# A nanobody against a bacterial YCII-related protein

The target was a bacterial YCII-related domain-containing protein, possibly a single domain of it.

Target sequence: MEYYILKYKPISTYLEERGKYRNEHLKLAEIAAEDGSLVLGGAMEDPADEALLVFRAESKEAVKSFAENDPYVQNGLIEKWEVRKWNVVIGSCFDG

Starting nanobody: EVQLVESGGGLVKPGGSLRLSCAASGFTFSPSAMFWFRQAPGKEREFVSAISSDGITRYADSVKGRFTISRDNAKNSLYLQMNSLRAEDTAVYYCVTQYTEGYTSRLYWGQGTLVTVSS

A model of the two together, with the target as the first chain:
Amino acid sequence: MEYYILKYKPISTYLEERGKYRNEHLKLAEIAAEDGSLVLGGAMEDPADEALLVFRAESKEAVKSFAENDPYVQNGLIEKWEVRKWNVVIGSCFDG
Amino acid sequence: EVQLVESGGGLVKPGGSLRLSCAASGFTFSPSAMFWFRQAPGKEREFVSAISSDGITRYADSVKGRFTISRDNAKNSLYLQMNSLRAEDTAVYYCVTQYTEGYTSRLYWGQGTLVTVSS
């Protein structure tokens, strides 16, 4: 198990267009949170132009698969996404 | 570099039909998801249709049953057959791809082709 960051940059109309896909998106995220792979997920503020999803997963490919199965991505609401390995060394949620 | 060039727009009467084409180059076309988006005057860009690499299609509710997306991987081409056109379909139509390289992915947008539906 390693830590990964999935970063989303939504399209400018994301908040207006996401409604049709939001239930399925949240279901995907809930499954990942319940199995322990999605550690934290949230959007930036001021501006709210990126989302950051912290994963603890078996592989970088597993996180890529989350993005590829996300209805937000599949329906063109995400301008850009990127997965990077995150070498975590310290944190209150980190047990080494 | 990713290039997407739309064609086939024009002026058409309500109830009429048009077929849009998009010629793609600069990336591996067959595994890439392809989209049509549109932008009406004074409005934001909106989703019209998507087609996956495997041919699974999706449509906005406003066009479902009237528009058909298709692709030809041998010709690196995307199509949108638009039937039963209405005035509210007037917009610039964009060909869009989600291009993934390794662990990074972006949407790439064409220049657009204008469709005007007017009596």
């Amino acid at each position: 198990m390693e830590y990964y960051i999935l970063k989303y940059k939504p399209i400018s109309t994301y908040l207006e267009e996401r409604g049709k896909y939001r239930n399925e998106h949240l279901k995907l995220a809930e499954i990942a949170a319940e199995d322990g792979s999605l550690v934290l997920g949230g959007a930036m503020e001021d501006p709210a132009d990126e989302a950051l999803l912290v994963f603890r997963a078996e592989s970088k490919e597993a996180v890529k698969s989350f993005a590829e199965n996300d209805p937000y991505v599949q329906n063109g609401l995400i301008e850009k996404w990127e997965v990077r390995k995150w070498n975590v060394v310290i944190g209150s949620c980190f047990d080494g | 570099e990713v290039q997407l060039v739309e064609s086939g727009g024009g002026l058409v009467k309500p109830g009429g039909s048009l077929r849009l084409s998009c010629a793609a180059s600069g990336f591996t076309f067959s595994p890439s998801a392809m989209f049509w988006f549109r932008q009406a005057p004074g409005k934001e860009r909106e989703f019209v249709s998507a087609i996956s690499s495997d041919g699974i299609t999706r449509y906005a509710d406003s066009v479902k049953g009237r528009f058909t997306i298709s692709r030809d991987n041998a010709k690196n081409s995307l199509y949108l057959q638009m039937n039963s056109l209405r005035a509210e379909d007037t917009a610039v139509y964009y060909c869009v791809t989600q291009y993934t390289e390794g662990y990074t992915s972006r949407l790439y947008w064409g220049q657009g082709t204008l469709v005007t539906v007017s009596s």

The site comprised a target strand (Glu79 to Val83), the helix end and loop preceding it (Val73 to Ile78), helical Lys60, Glu61 and Lys64, and several residues from Ile11 to Tyr21. Numbering is sequential along each chain, not by an antibody scheme, and all changes were to the binder. Every structure and binding outcome here is an in silico prediction, not a measurement.

## CDR3 and the neighbouring loops

The first variant changed leucine 107 to threonine. This CDR3 leucine lay against target Gly76, Ile78 and Glu79, pairing backbones with Glu79. The modelled interface deteriorated sharply. Thr107 kept the pairing and added hydrogen bonds but stopped packing against Gly76 and Ile78, suggesting that polar bonds could not replace nonpolar coverage.

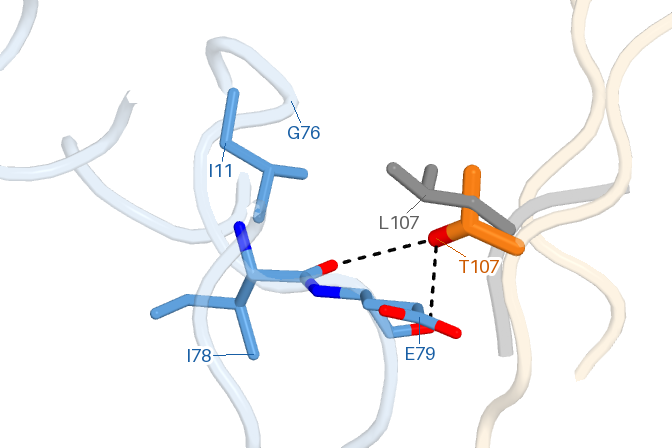
Leucine 107 (gray) to threonine (orange), with target Ile11, Gly76, Ile78 and Glu79 in blue. These views use one predicted model apiece and draw its polar contacts as dashes; the description keeps to bonds found in a majority of the models.

Next came phenylalanine 35 to asparagine, arginine 58 to leucine and tyrosine 103 to glutamine. Phe35 in CDR1 covered target Gln74 to Gly76, and Arg58 in CDR2 touched Asn75. Tyr103 in CDR3 rested on target Lys60 and Lys64, hydrogen-bonded to Glu61 and paired backbones with Val83. By the model, this variant was far less likely to bind. It could not be placed reliably, so contacts offered no explanation.

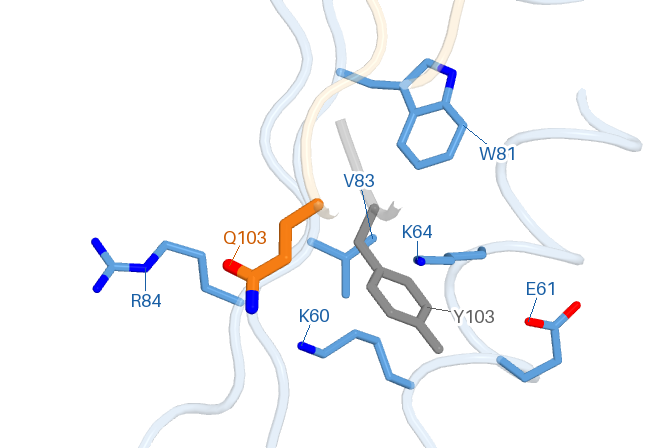
Tyrosine 103 to glutamine, with target Lys60, Glu61, Lys64 and Val83.

Changing leucine 107 to phenylalanine, again beside target Gly76, Ile78 and Glu79, was expected to enhance affinity and gave a new running best. The ring kept those contacts and reached target Ile11, probably burying more nonpolar surface. Binder Gln98 also gained a hydrogen bond to the target's Ile78 backbone.

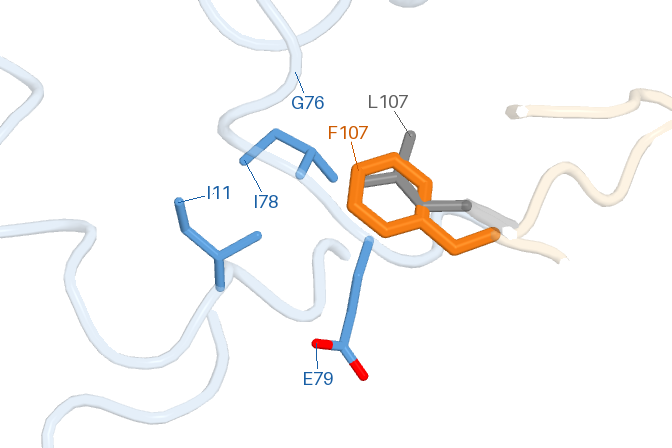
Leucine 107 to phenylalanine, with target Ile11, Gly76, Ile78 and Glu79.

On that background came phenylalanine 35 to arginine, tyrosine 103 to asparagine and threonine 104 to arginine. Phe35 had touched target Gly76 and Tyr103 the Lys60 helix, while Thr104 grazed the strand. The combination was predicted to destabilize the complex greatly. Arg35 still met target Gly76 and Arg104 formed a salt bridge with Glu82, but Asn103 kept only its backbone pairing. Losing the helix contacts may have outweighed the bridge.

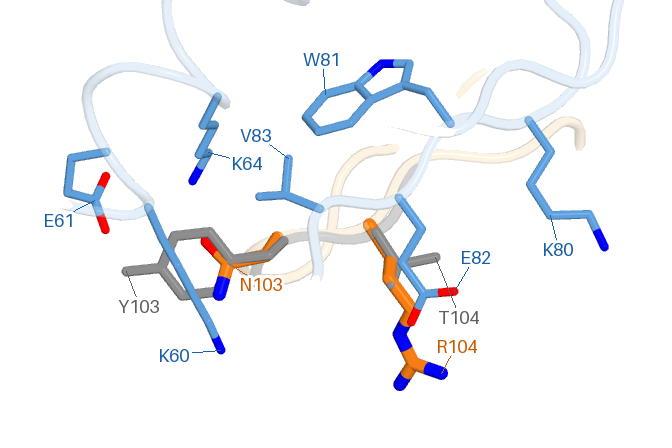
Tyrosine 103 to asparagine and threonine 104 to arginine, with target Lys60, Glu61, Lys64 and Glu82.

Tyrosine 103 to phenylalanine removed the hydroxyl that bonded to target Glu61. Predicted affinity was about unchanged, and tyrosine stayed. Phe103 packed against target Lys60, Glu61, Lys64 and Val83, implying that the ring mattered more than its hydroxyl.

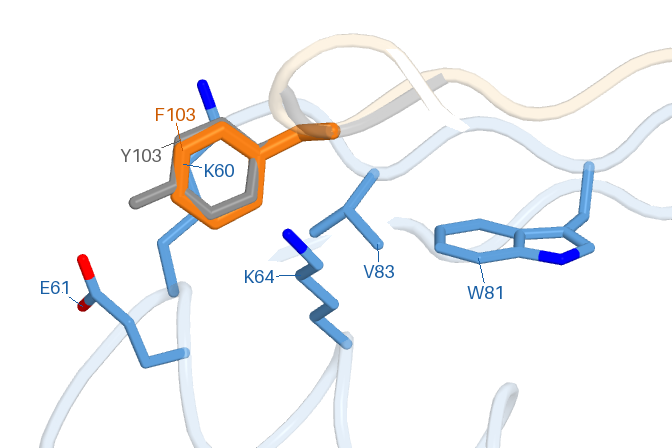
Tyrosine 103 to phenylalanine, with target Lys60, Glu61, Lys64 and Val83.

Arginine 106 to lysine altered a CDR3 residue lying against target Lys80. The modelled interface held about level, and arginine stayed. Lysine preserved both contact and charge, and the loss of a backbone hydrogen bond from binder Arg45 to target Ser12 apparently cost little.

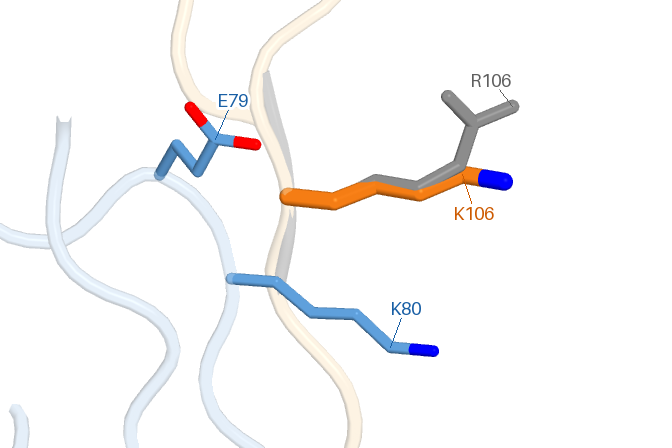
Arginine 106 to lysine, with target Glu79 and Lys80.

Another variant combined tyrosine 103 to alanine, threonine 104 to isoleucine and phenylalanine 107 to tryptophan. The old residues respectively met the target's Lys60 helix, brushed its strand and covered the patch around Ile11 and Ile78. This was expected to be a much weaker binder. No dependable arrangement emerged, so the cause remained unresolved.

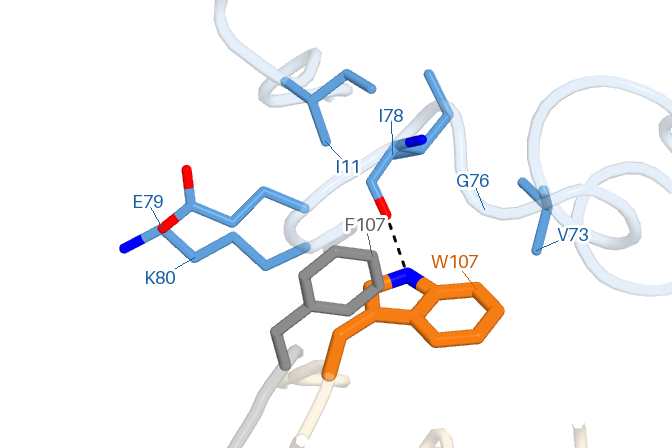
Phenylalanine 107 to tryptophan, with target Ile11, Gly76, Ile78 and Glu79.

Alanine 33 to asparagine, arginine 58 to asparagine and phenylalanine 107 to leucine followed together. Ala33 in CDR1 had no lasting contact, Arg58 packed against and hydrogen-bonded to target Tyr21 and Asn75, and Phe107 covered the Ile11 and Ile78 patch. The modelled interface improved, and all three changes entered the running best. Asn33 grazed target Gln74, Asn58 hydrogen-bonded to Lys20 and Asn75, and Leu107 gave up Ile11. Binder Phe35 regained target Gln74 and Asn75. Since leucine had earlier trailed phenylalanine, one or both asparagines plausibly helped, though neither was tested alone.

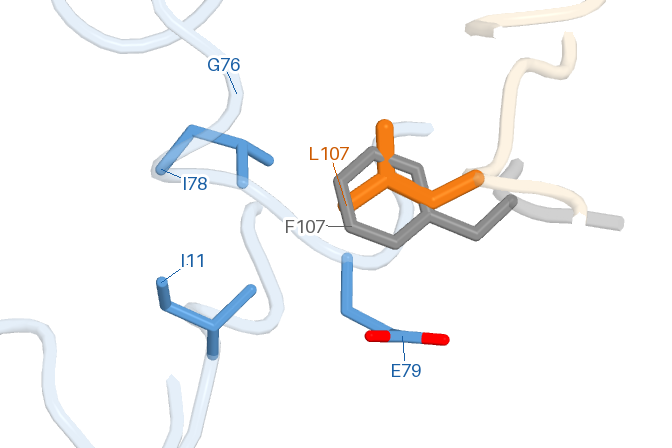
Phenylalanine 107 to leucine, with target Ile11, Gly76, Ile78 and Glu79.

## Along the target strand and Lys60 helix

The next variant carried phenylalanine 35 to tryptophan, tyrosine 103 to arginine and threonine 104 to valine. Phe35 had covered target Gln74 to Gly76, Tyr103 held the helix and Val83, and Thr104 skimmed the strand. Predicted affinity fell steeply. Trp35 kept its patch and Val104 packed against target Lys80 and Glu82. Arg103, however, abandoned the helix and backbone pairing for a salt bridge with target Glu82, near the like-charged Arg84. That shift was a plausible cause.

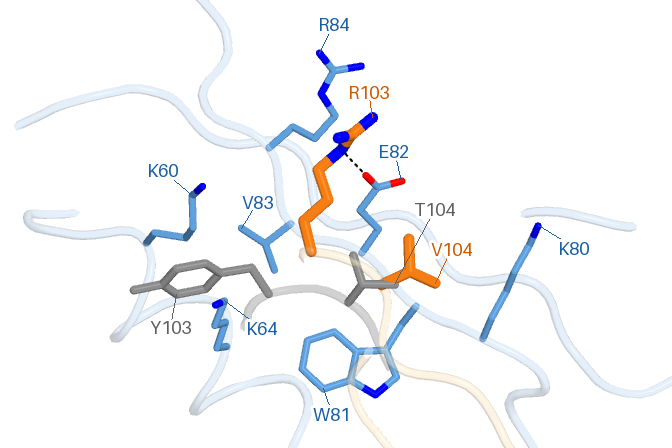
Tyrosine 103 to arginine and threonine 104 to valine, with target Lys64, Glu82, Val83 and Arg84.

Arginine 106 to glutamate reversed the charge against target Lys80. By the model, binding was about as likely as before, and the change was not kept. Glu106 only brushed target Glu79 and Lys80, forming no salt bridge, so charge here seemed unimportant.

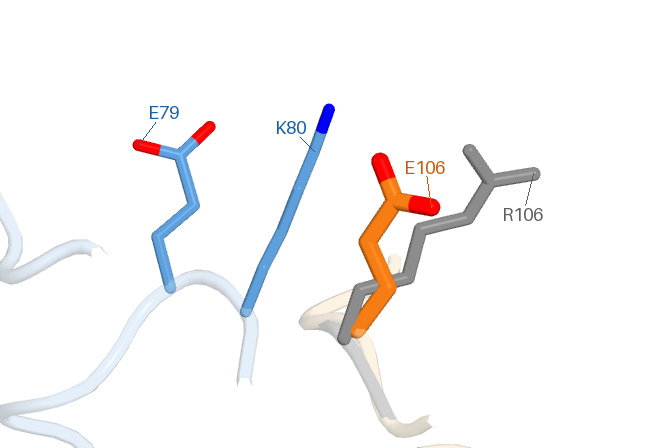
Arginine 106 to glutamate, with target Glu79 and Lys80.

Serine 105 to arginine replaced a small CDR3 residue that lay against target Trp81 and paired with its backbone. This was predicted to destabilize the complex severely. Arg105 kept both interactions and added a salt bridge to target Glu68, but binder Thr100 lost contact with Trp81. The long side chain may have crowded the loop.

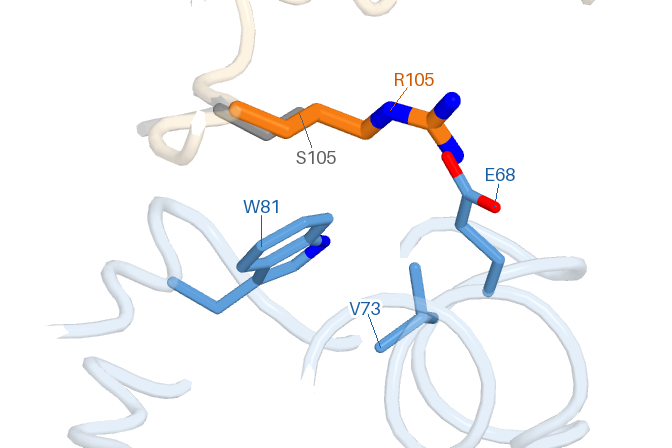
Serine 105 to arginine, with target Glu68, Val73 and Trp81.

Tyrosine 103 to valine exchanged the ring on target Lys60, Glu61 and Lys64 for a branched side chain. It was expected to reduce affinity. Val103 retained both lysines and the Val83 pairing but lost Glu61 entirely, suggesting that it spanned the helix less well than a ring.

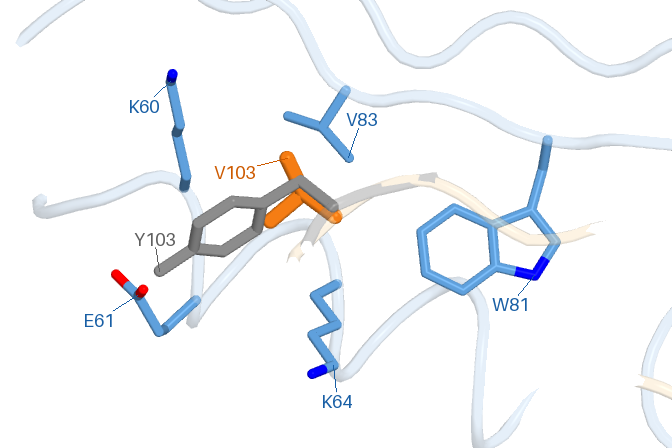
Tyrosine 103 to valine, with target Lys60, Glu61, Lys64 and Val83.

Glycine 102 to tyrosine, serine 105 to tyrosine and arginine 106 to lysine came together. The glycine backbone had bonded to target Lys64, while the others touched Trp81 and Lys80 respectively. The modelled interface deteriorated greatly. The backbone bonds survived and Tyr105 added target Val73 and Lys80, but Lys106 made only glancing contact. Binder Phe35 lost target Gln74, and binder Glu44 lost Thr13. Added bulk perhaps shifted the nanobody.

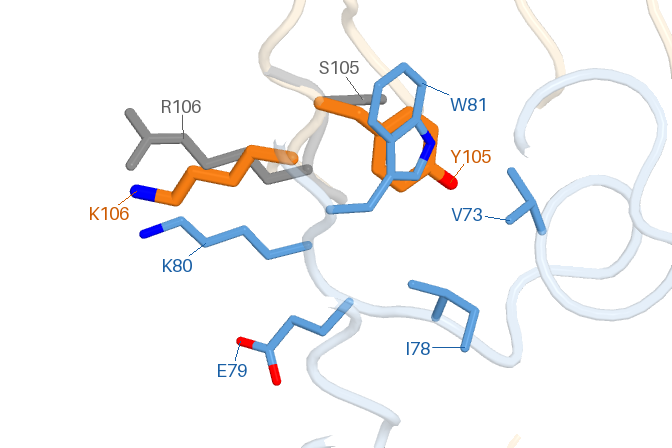
Serine 105 to tyrosine and arginine 106 to lysine, with target Val73, Lys80 and Trp81.

## Target Gln74 and the adjoining loop and strand

Phenylalanine 35 to histidine changed the ring over target Gln74, Asn75 and Gly76. The variant was expected to be a weaker binder. His35 no longer reached Gln74, consistent with a smaller, more polar ring covering the patch less well.

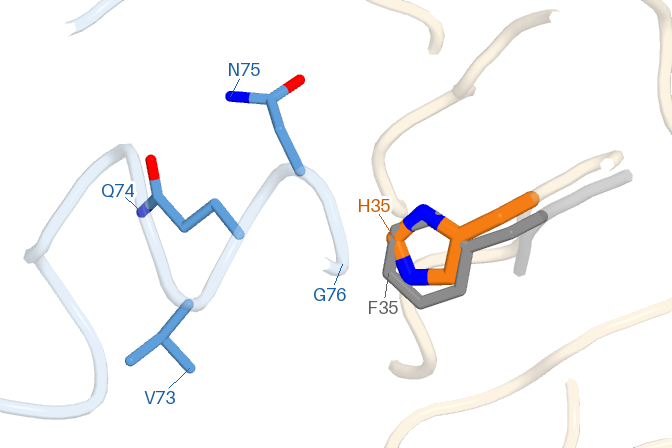
Phenylalanine 35 to histidine, with target Gln74, Asn75 and Gly76.

Leucine 107 to methionine, against target Gly76, Ile78 and Glu79, made binding less likely by the model. Met107 kept the backbone pairing but lost Ile78. As with threonine, that missing nonpolar contact was a likely reason.

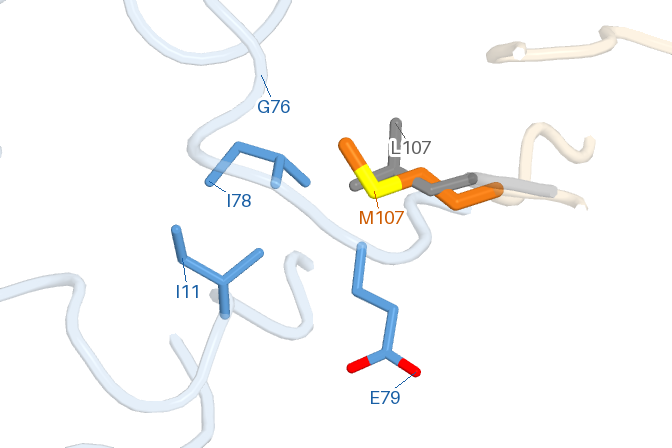
Leucine 107 to methionine, with target Gly76, Ile78 and Glu79.

Serine 52 to glutamine was combined with threonine 104 to valine and arginine 106 to glutamate. Ser52 in CDR2 had no consistent partner, Thr104 skimmed the target strand and Arg106 lay against Lys80. The set was predicted to stabilize the complex and became the running best. Gln52 met target Gln74, Val104 packed against Glu82 and Glu106 against Lys80, while binder Asp61 gained a salt bridge with target Lys20. Glutamate alone had been neutral, so the added contacts probably contributed, but no single change could be credited.

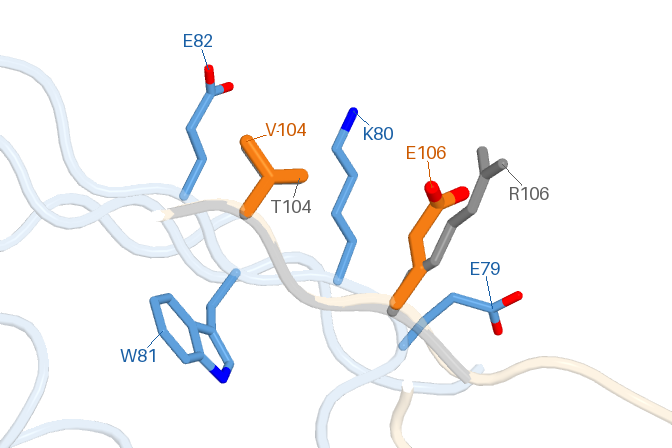
Threonine 104 to valine and arginine 106 to glutamate, with target Lys80, Trp81 and Glu82.

## The whole interface

That variant was the best overall, carrying Asn33, Gln52, Asn58, Val104 and Glu106. Its interface was confidently modelled, and it was expected to be a far stronger binder than the starting nanobody.

Final sequence: EVQLVESGGGLVKPGGSLRLSCAASGFTFSPSNMFWFRQAPGKEREFVSAIQSDGITNYADSVKGRFTISRDNAKNSLYLQMNSLRAEDTAVYYCVTQYTEGYVSELYWGQGTLVTVSS

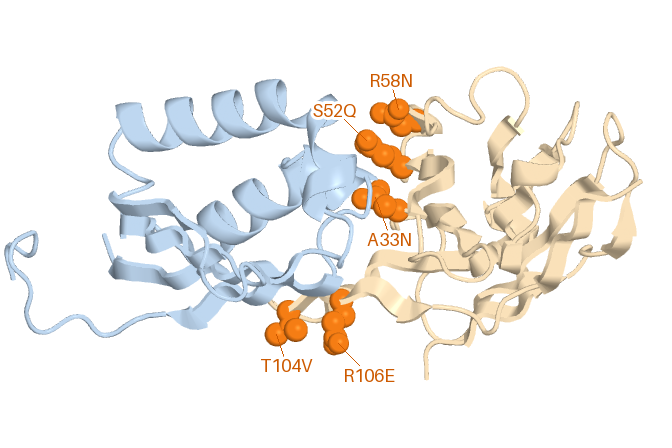
The final complex, with the target pale blue, the binder pale orange and side chains that differ from the start as orange spheres.

The predictions favored a CDR3 whose residues 103, 105 and 107 paired backbones with target Val83, Trp81 and Glu79. They preferred tyrosine or phenylalanine at binder position 103 against the helix, a small serine at 105, and leucine or phenylalanine at 107 against target Ile78. Phenylalanine at 35 suited the target's Gln74 to Gly76 patch, while position 106 tolerated either charge. Amide side chains at 33, 52 and 58 and valine at 104 were favored only as parts of combinations.

The predictions argued against losing the ring at 103, adding bulk at 105, or using histidine at 35 or threonine or methionine at 107. New hydrogen bonds and salt bridges did not rescue variants that gave up this central packing.